User: How does a small binder cover a surface where greasy side chains lie among charged and polar ones, which are costly to strip of water? That is the problem at this site on a DinB-like domain-containing protein from Bacillales.

The target, possibly one domain of the full protein: MTFSTVLPIWQAIQERFHKTAKALSEEDLSLQIGSTSIESLLRHNAEVEFMFADWFFGRSIPEECNNAKSPGLVDNNKSFACLEELVDLLKASNANLIEAMRELPEEAWHQSVESPMGASTPLEAVGRLMYHTGIHSGQISLIQKNARI

The starting 68-residue minibinder: SRLDRPLNPAERRLLASFRPLFRRMLREAGGSRAGTRSVRRQFTVMARVYAFEDPAVDADVVLHALEQ

Co-folded model of the target and the binder:
């Protein structure tokens, strides 16, 4: 029951965020305020979705994401991922989380889980992800508008 | 270094919650390079989430302190 209630709400948020991402241009990816670029916000959003699926839903982080050369980490001389690759990453992290949610037993949705984020139920964790996605959607919009003044 | 500055109250609270779990997860990784890298990556992402949610938190400062 919890999954069937949460899913349409989650999907409504994801649809809007993915629409925002798909509407970007390749040039938008390098736009930034301070050290925060649009590319890094997209990648971070996907990383958090993969990690929450692992921490709260028991779905291991895909090897590609866990060992991937993250933005700004070990291999910084790698060129930017193109927009298509980032959109595909966002689709993959979303699909992985939805499968994790579908597989989670109903009672587990309400049981507290320890994580680096503190103790949280899977239900509360999804709510935090919804908030997190909204933050980044707003940040992307603001970065674009600031750059076009 | 600018990362060595005293932590503010929000950063101290975050470090206090992070440190015991960080140490436990590193022990469970058993000295493995891949496991240690995975633990550090997870805490890097987590610190960024907190920094995006709370302007008082500097993720790099907290991560630097965590490694001490």
């Amino acid at each position: 029951m919890t999954f069937s209630t949460v899913l349409p709400i989650w999907q409504a948020i994801q649809e809007r965020f993915h629409k925002t991402a798909k509407a970007l241009s390749e040039e938008d990816l390098s736009l930034q305020i301070g050290s925060t670029s649009i590319e890094s916000l997209l990648r971070h959003n996907a990383e958090v979705e993969f990690m929450f699926a692992d921490w709260f839903f028991g779905r291991s982080i895909p090897e590609e994401c866990n060992n991937a050369k993250s933005p700004g980490l070990v291999d910084n001389n790698k060129s930017f991922a193109c927009l298509e690759e980032l959109v595909d990453l966002l689709k993959a992290s979303n699909a992985n989380l939805i499968e994790a949610m579908r597989e989670l037993p109903e009672e587990a949705w309400h049981q507290s889980v320890e994580s680096p984020m503190g103790a949280s139920t899977p239900l509360e964790a999804v709510g935090r992800l919804m908030y997190h996605t909204g933050i980044h959607s707003g940040q992307i919009s603001l970065i674009q508008k600031n750059a076009r003044i | 270094s600018r990362l060595d500055r005293p932590l503010n109250p929000a950063e101290r609270r975050l470090l206090a919650s992070f440190r015991p779990l960080f140490r436990r997860m590193l022990r469970e990784a058993g000295g493995s390079r891949a496991g240690t890298r995975s633990v550090r990556r997870q805490f890097t992402v987590m610190a960024r989430v907190y920094a995006f949610e709370d302007p008082a938190v500097d993720a790099d400062v907290v991560l630097h302190a965590l490694e001490q």

Advisor: The binder lays its second helix across the site, while its first helix touches a target loop around Pro116. All structures and binding outcomes here are computed, with no experiment behind them. Each round is compared with the parent sequence, meaning the best design so far.

User: Does Q42H with Y50L loosen the binder's hold on the target?

Advisor: No, the predicted hold is about the same, and the parent sequence stays. In helix 2, His42 still touches the target's Trp55 but lacks glutamine's hydrogen bond to it and its contact with Met51. Leu50 rests against target Met117 without tyrosine's hydrogen bond to that backbone. The binder shifts, and new contacts, such as its Phe43 against target Trp55, may offset the losses.

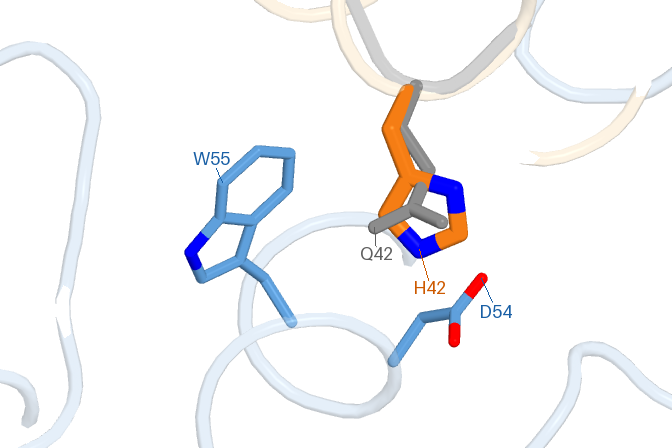
Q42H near target Asp54 and Trp55, with the old binder laid onto the new pose, the old side chain gray, the new one orange and target residues blue. These views use one predicted model apiece and draw its polar contacts as dashes; some don't hold up in repeat predictions, and the text doesn't count them.

User: Is R48K with V49T an upgrade or a downgrade for binding?

Advisor: Neither; it is a predicted sideways move and is not kept. Lys48 only grazes the target's His44, where arginine lies against it. Thr49 keeps valine's contact with target Met117 but loses Val48 and His132. Preserving the charge at 48 and the branched shape at 49 may soften the change.

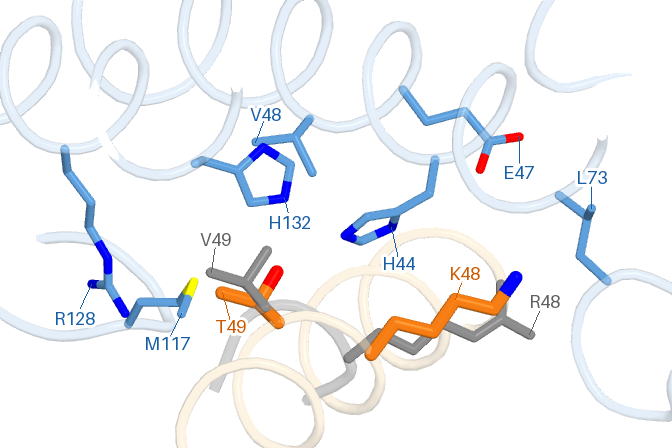
R48K and V49T, with target residues including His44, Val48, Met117 and His132.

User: Estimate whether E53A improves, impairs or maintains binding.

Advisor: It likely impairs binding. The binder's Glu53, in helix 2, forms a salt bridge with the target's Arg128, which alanine cannot do. The variant has no reliable pose, so blaming the missing charge is an inference.

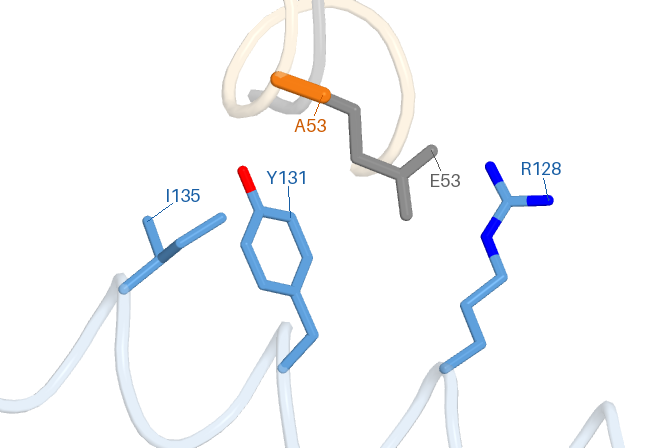
E53A beside target Arg128, Tyr131 and Ile135.

User: Does V45Y reduce the hold?

Advisor: Yes, the predicted hold is greatly reduced. The binder's Val45, midway along helix 2, nestles against the target's Glu47, Val48 and Met51. Tyrosine is probably too large for that space, though the variant cannot be placed with confidence.

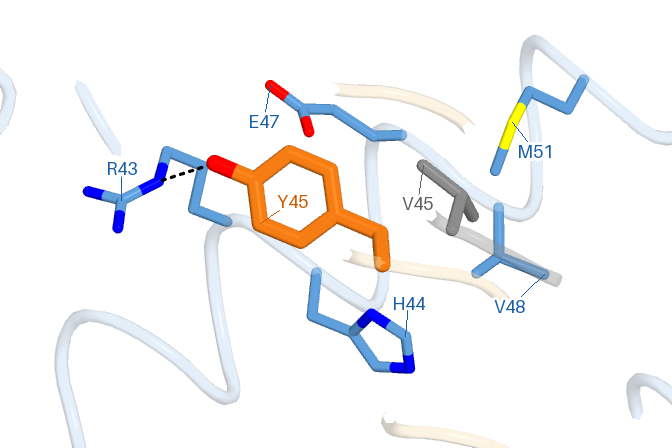
V45Y among target residues including Glu47, Val48 and Met51.

User: Is F52D an upgrade or a downgrade?

Advisor: A large predicted upgrade, and this variant becomes the parent sequence. Phe52, in helix 2, lies against the target's Leu41, His44, His136 and Gln139. Asp52 instead hydrogen-bonds to target His44 and His136 and sits against His132. The pose shifts, and binder Arg41 gains contact with target Met51. The histidine cluster probably prefers a carboxylate because it offers the ring nitrogens a partner, whereas a phenyl ring merely covers them.

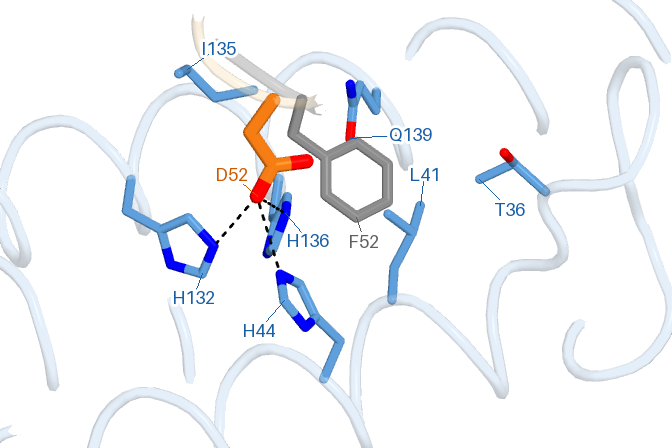
F52D with target residues including Leu41, His44, His132, His136 and Gln139.

User: What is your estimate for E53D?

Advisor: It likely impairs binding severely. Asp53 retains the salt bridge to the target's Arg128, while neighboring Asp52 loses its packing against target His136. A side chain shorter by one carbon may strain the arrangement, but these contacts do not explain so large a drop.

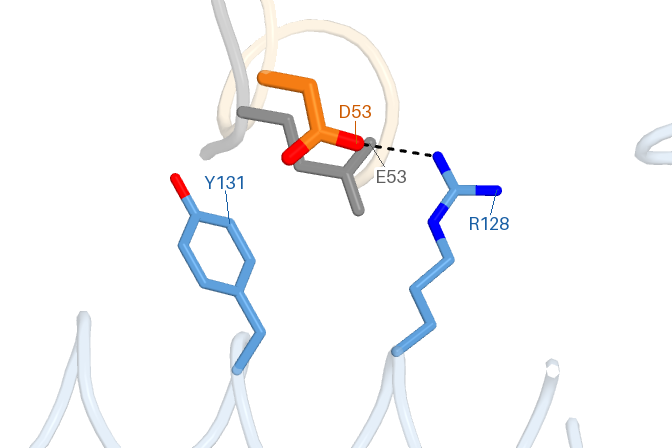
E53D beside target Arg128 and Tyr131.

User: Does D52L weaken the hold?

Advisor: Yes, the modelled hold is far weaker. Leu52 touches the target's His132, Ile135 and His136 but cannot make aspartate's hydrogen bonds. Binder Arg41 and Gln42 also lose packing against target Met51 and Trp55, respectively. Both leucine and phenylalanine fall well short of aspartate, suggesting that polar pairing matters more here than greasy bulk.

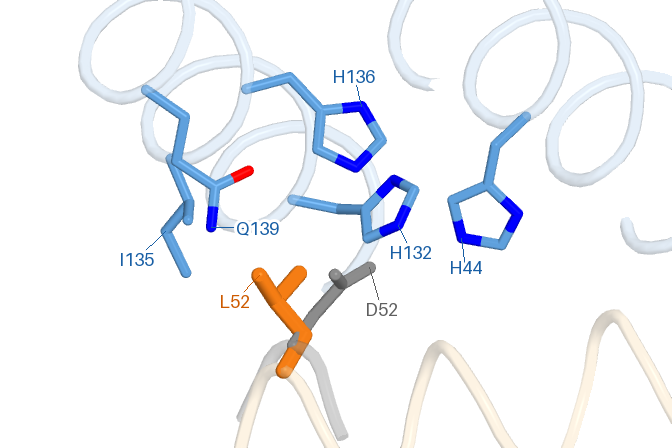
D52L with target His44, His132, Ile135, His136 and Gln139.

User: Is V49S a step up or down?

Advisor: A long step down in predicted binding. In this parent sequence, Val49 touches the target's Val48 and Met117; serine reaches only Met117. New contacts nearby with target Tyr131 and Ile135 do not make up the difference. Threonine also loses Val48 yet is tolerated in the earlier double swap, so branched bulk may be what counts, although that round has a different parent.

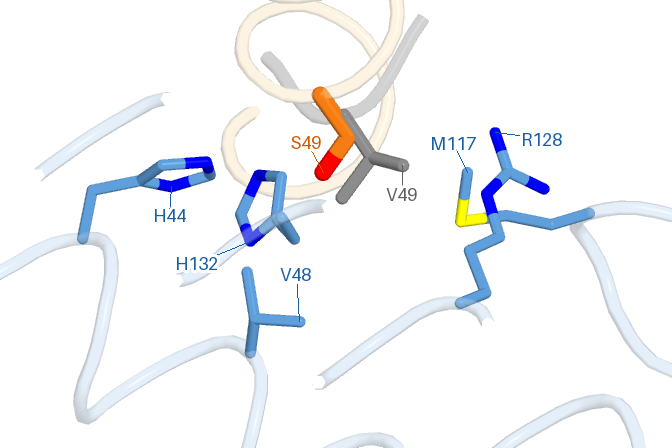
V49S with target residues including Val48, Met117 and His132.

User: Would E53K improve, impair or maintain binding?

Advisor: It likely impairs it greatly. Lysine puts a positive charge where glutamate pairs with the target's positive Arg128. Repulsion is a reasonable explanation, but there is no dependable pose to confirm it.

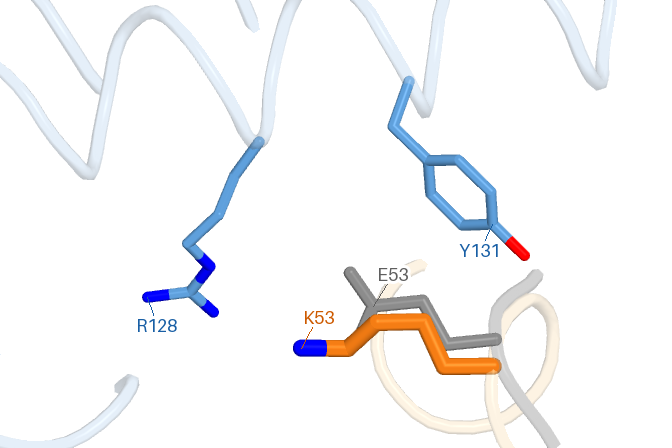
E53K near target Arg128 and Tyr131.

User: Does R41N with Y50N reduce the hold?

Advisor: Yes, the predicted hold falls sharply. In the parent's helix 2, Arg41 touches the target's Met51 and Gly72 and hydrogen-bonds to Asn66, while Tyr50 lies against target Met117 and bonds to its backbone. The shorter asparagines may reach neither patch. The variant's placement is uncertain, and neither swap can be blamed alone.

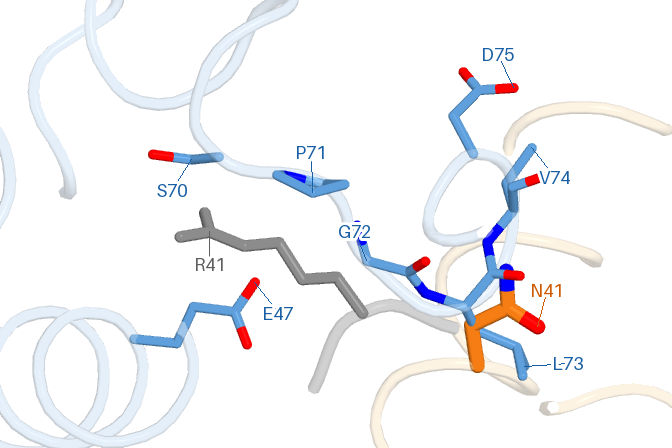
R41N, with the variant laid onto the earlier design's pose, near target Glu47 and Ser70 through Asp75.

User: Is R2S an upgrade or a downgrade?

Advisor: Neither, by prediction, so the parent sequence stands. Arg2, in a loop at the binder's beginning, only brushes the target's Ser35, and serine makes no lasting contact. This position seems to contribute little to the interface.

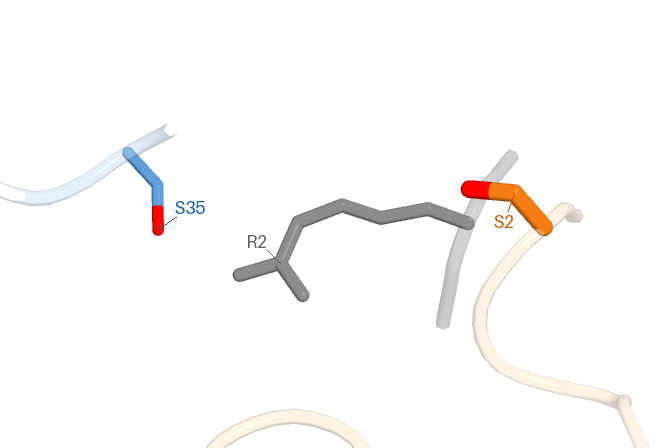
R2S near target Ser35.

User: Estimate the effect of R40L with R41E.

Advisor: The pair likely impairs binding severely. In helix 2, Arg40 leans on the target's Leu73, and Arg41 engages target Met51, Asn66 and Gly72. Neither replacement stays in touch with the target. The binder shifts, losing packing against target Trp55 and His136 too. Reversing a charge near the target's Glu47 may contribute, but this round does not separate the swaps.

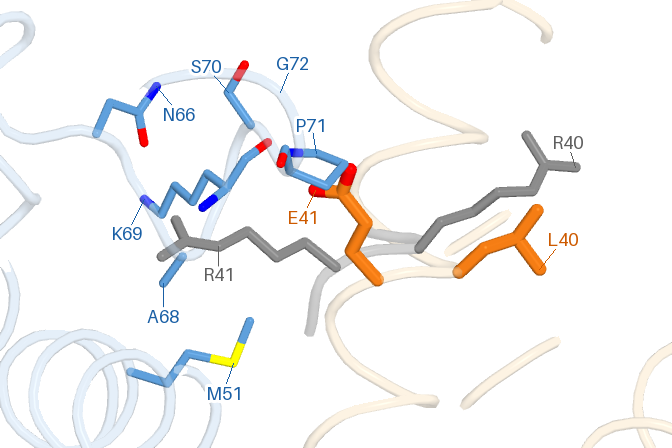
R40L and R41E with target residues including Met51, Asn66 and Gly72.

User: Does Q42A with Y50E loosen the hold?

Advisor: Yes, the computed hold is much looser. Ala42 keeps contact with the target's Met51 but loses Trp55, hydrogen bond included. Glu50 gives up target Met117 for a salt bridge with Arg128. The tolerated Q42H and Y50L pair still touches both Trp55 and Met117, so that packing may be worth more than the new charge pair.

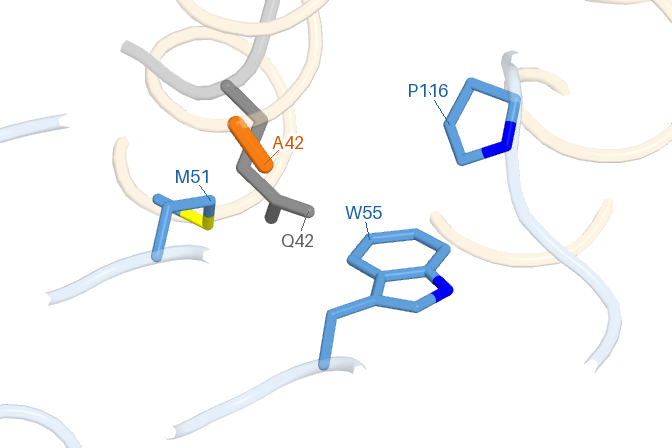
Q42A with target Met51, Trp55 and Pro116.

User: Is T36V a step up or down?

Advisor: It is a predicted step sideways and is not carried forward. Neither threonine nor valine at this helix 2 position keeps contact with the target. Binder Asp52 loses its packing against target His136 here as well, suggesting that this loss alone does not explain the drops in other rounds.

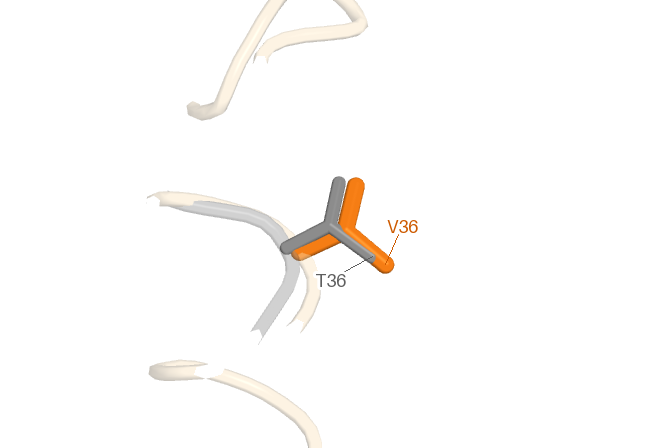
T36V, with no target residue close enough to be drawn.

User: Would R40Y with R41H improve, impair or maintain binding?

Advisor: It likely impairs it greatly. Rings replace the flexible, charged arginines that reach the target's Leu73, Gly72, Asn66 and Met51, and no trustworthy pose emerges. Each variant so far lacking binder Arg41 fares badly, though always with a second swap present.

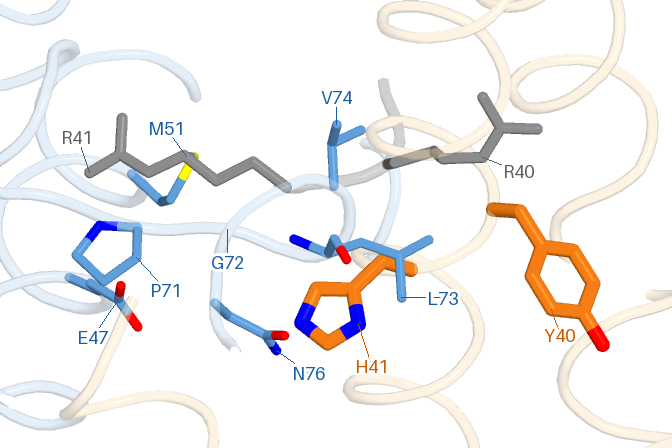
R40Y and R41H, with the variant laid onto the earlier design's pose, near target residues including Glu47, Met51, Gly72 and Leu73.

User: Does R40M alone reduce the hold?

Advisor: Yes, the predicted hold is reduced. Methionine does not sustain arginine's contact with the target's Leu73. Arginine's long side chain can pack as well as carry charge, and either property may help beside this target loop.

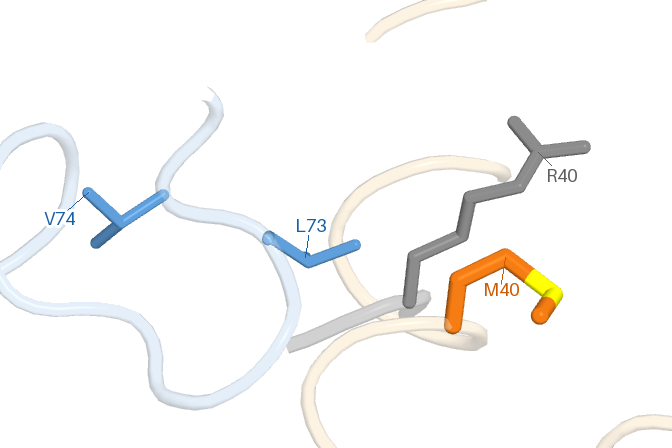
R40M beside target Leu73 and Val74.

User: Is R37A an upgrade or a downgrade?

Advisor: Neither; expected binding is about the same, and the parent sequence stays. Arg37, in helix 2, has no consistent partner on the target, and alanine just skims target Ala68. Unlike the binder's Arg40, a turn away, this arginine appears dispensable.

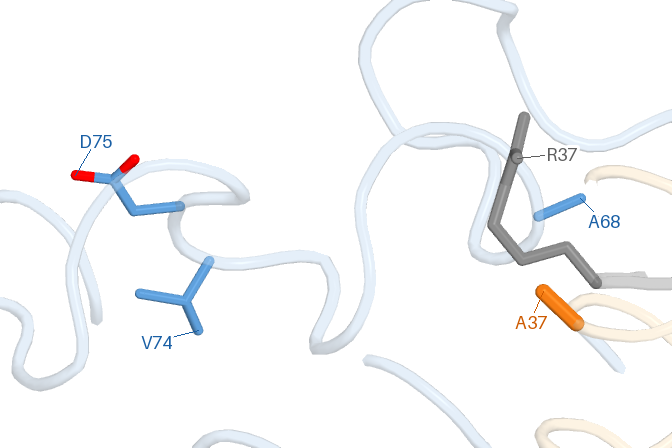
R37A near target Ala68, Val74 and Asp75.

User: What is your estimate for E53Y?

Advisor: It likely impairs binding severely. Tyrosine is bulky and neutral, so it cannot reproduce glutamate's salt bridge with the target's Arg128, and the variant's pose is unresolved. With alanine, aspartate and lysine also falling short, binder position 53 seems to need both negative charge and reach.

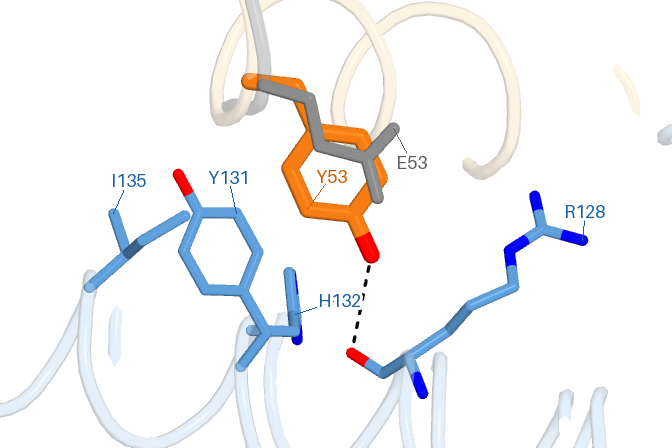
E53Y with target Arg128, Tyr131, His132 and Ile135.

User: Does M46A with R48H weaken the hold?

Advisor: No, the predicted hold becomes firmer, and both helix 2 swaps join the parent sequence. Ala46 keeps methionine's contact with the target's Pro116 but gives up Trp55 and Met117. His48 rests on target Leu73, whereas arginine rests on target His44. The binder shifts, bringing its Leu21 against target Ser115, its Phe43 against target Pro116, and its Arg24 into a salt bridge with target Glu114. The smaller side chains may let helix 1 settle against that loop, but neither swap earns the credit alone.

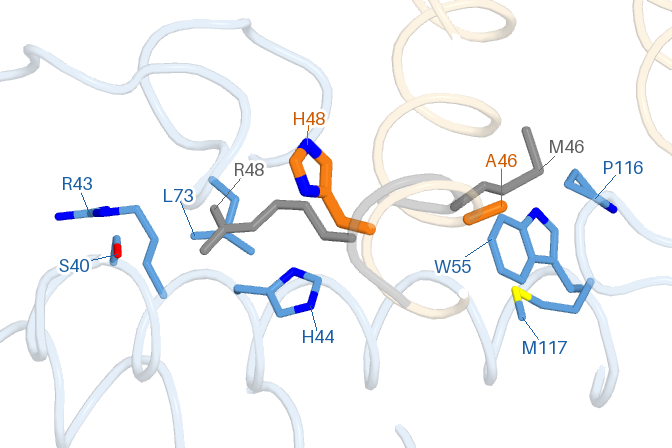
M46A and R48H with target residues including His44, Trp55, Leu73, Pro116 and Met117.

User: Which design comes out best overall?

Advisor: The one carrying M46A, R48H and F52D. Its predicted binding is far better than the starting design's, and its interface is modelled with confidence.

Its sequence: SRLDRPLNPAERRLLASFRPLFRRMLREAGGSRAGTRSVRRQFTVAAHVYADEDPAVDADVVLHALEQ

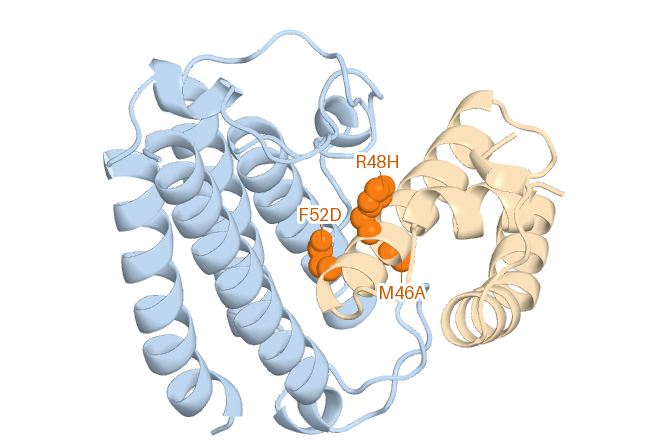
The whole final complex, with the target pale blue, the binder pale orange and the side chains that differ from the start as orange spheres.

User: What does this target want from a binder?

Advisor: The predictions favor a helix with a compact, nonpolar middle and well-matched charges on either side. On one side, binder Asp52 hydrogen-bonds to the target's His44, His132 and His136 in the final model, and binder Glu53 pairs with target Arg128. On the other, binder Arg41 forms a salt bridge with target Glu47 and bonds to the backbone of Cys65. Arginine is favored at both 40 and 41, though only 40 is tested alone.

Between them, the predictions favor valine at binder positions 45 and 49, against the target's Val48 and nearby methionines. Paired swaps suggest that binder positions 42 and 50 need side chains able to pack against target Trp55 and Met117, as glutamine and tyrosine do. Binder Ala46 and His48 are favored together, with helix 1 meeting the target loop from Glu114 to Pro116. Binder positions 2, 36 and 37 tolerate the swaps tried.

The predictions argue against greasy residues at binder position 52, a shortened, neutral or positive side chain at 53, a large ring at 45 and serine at 49.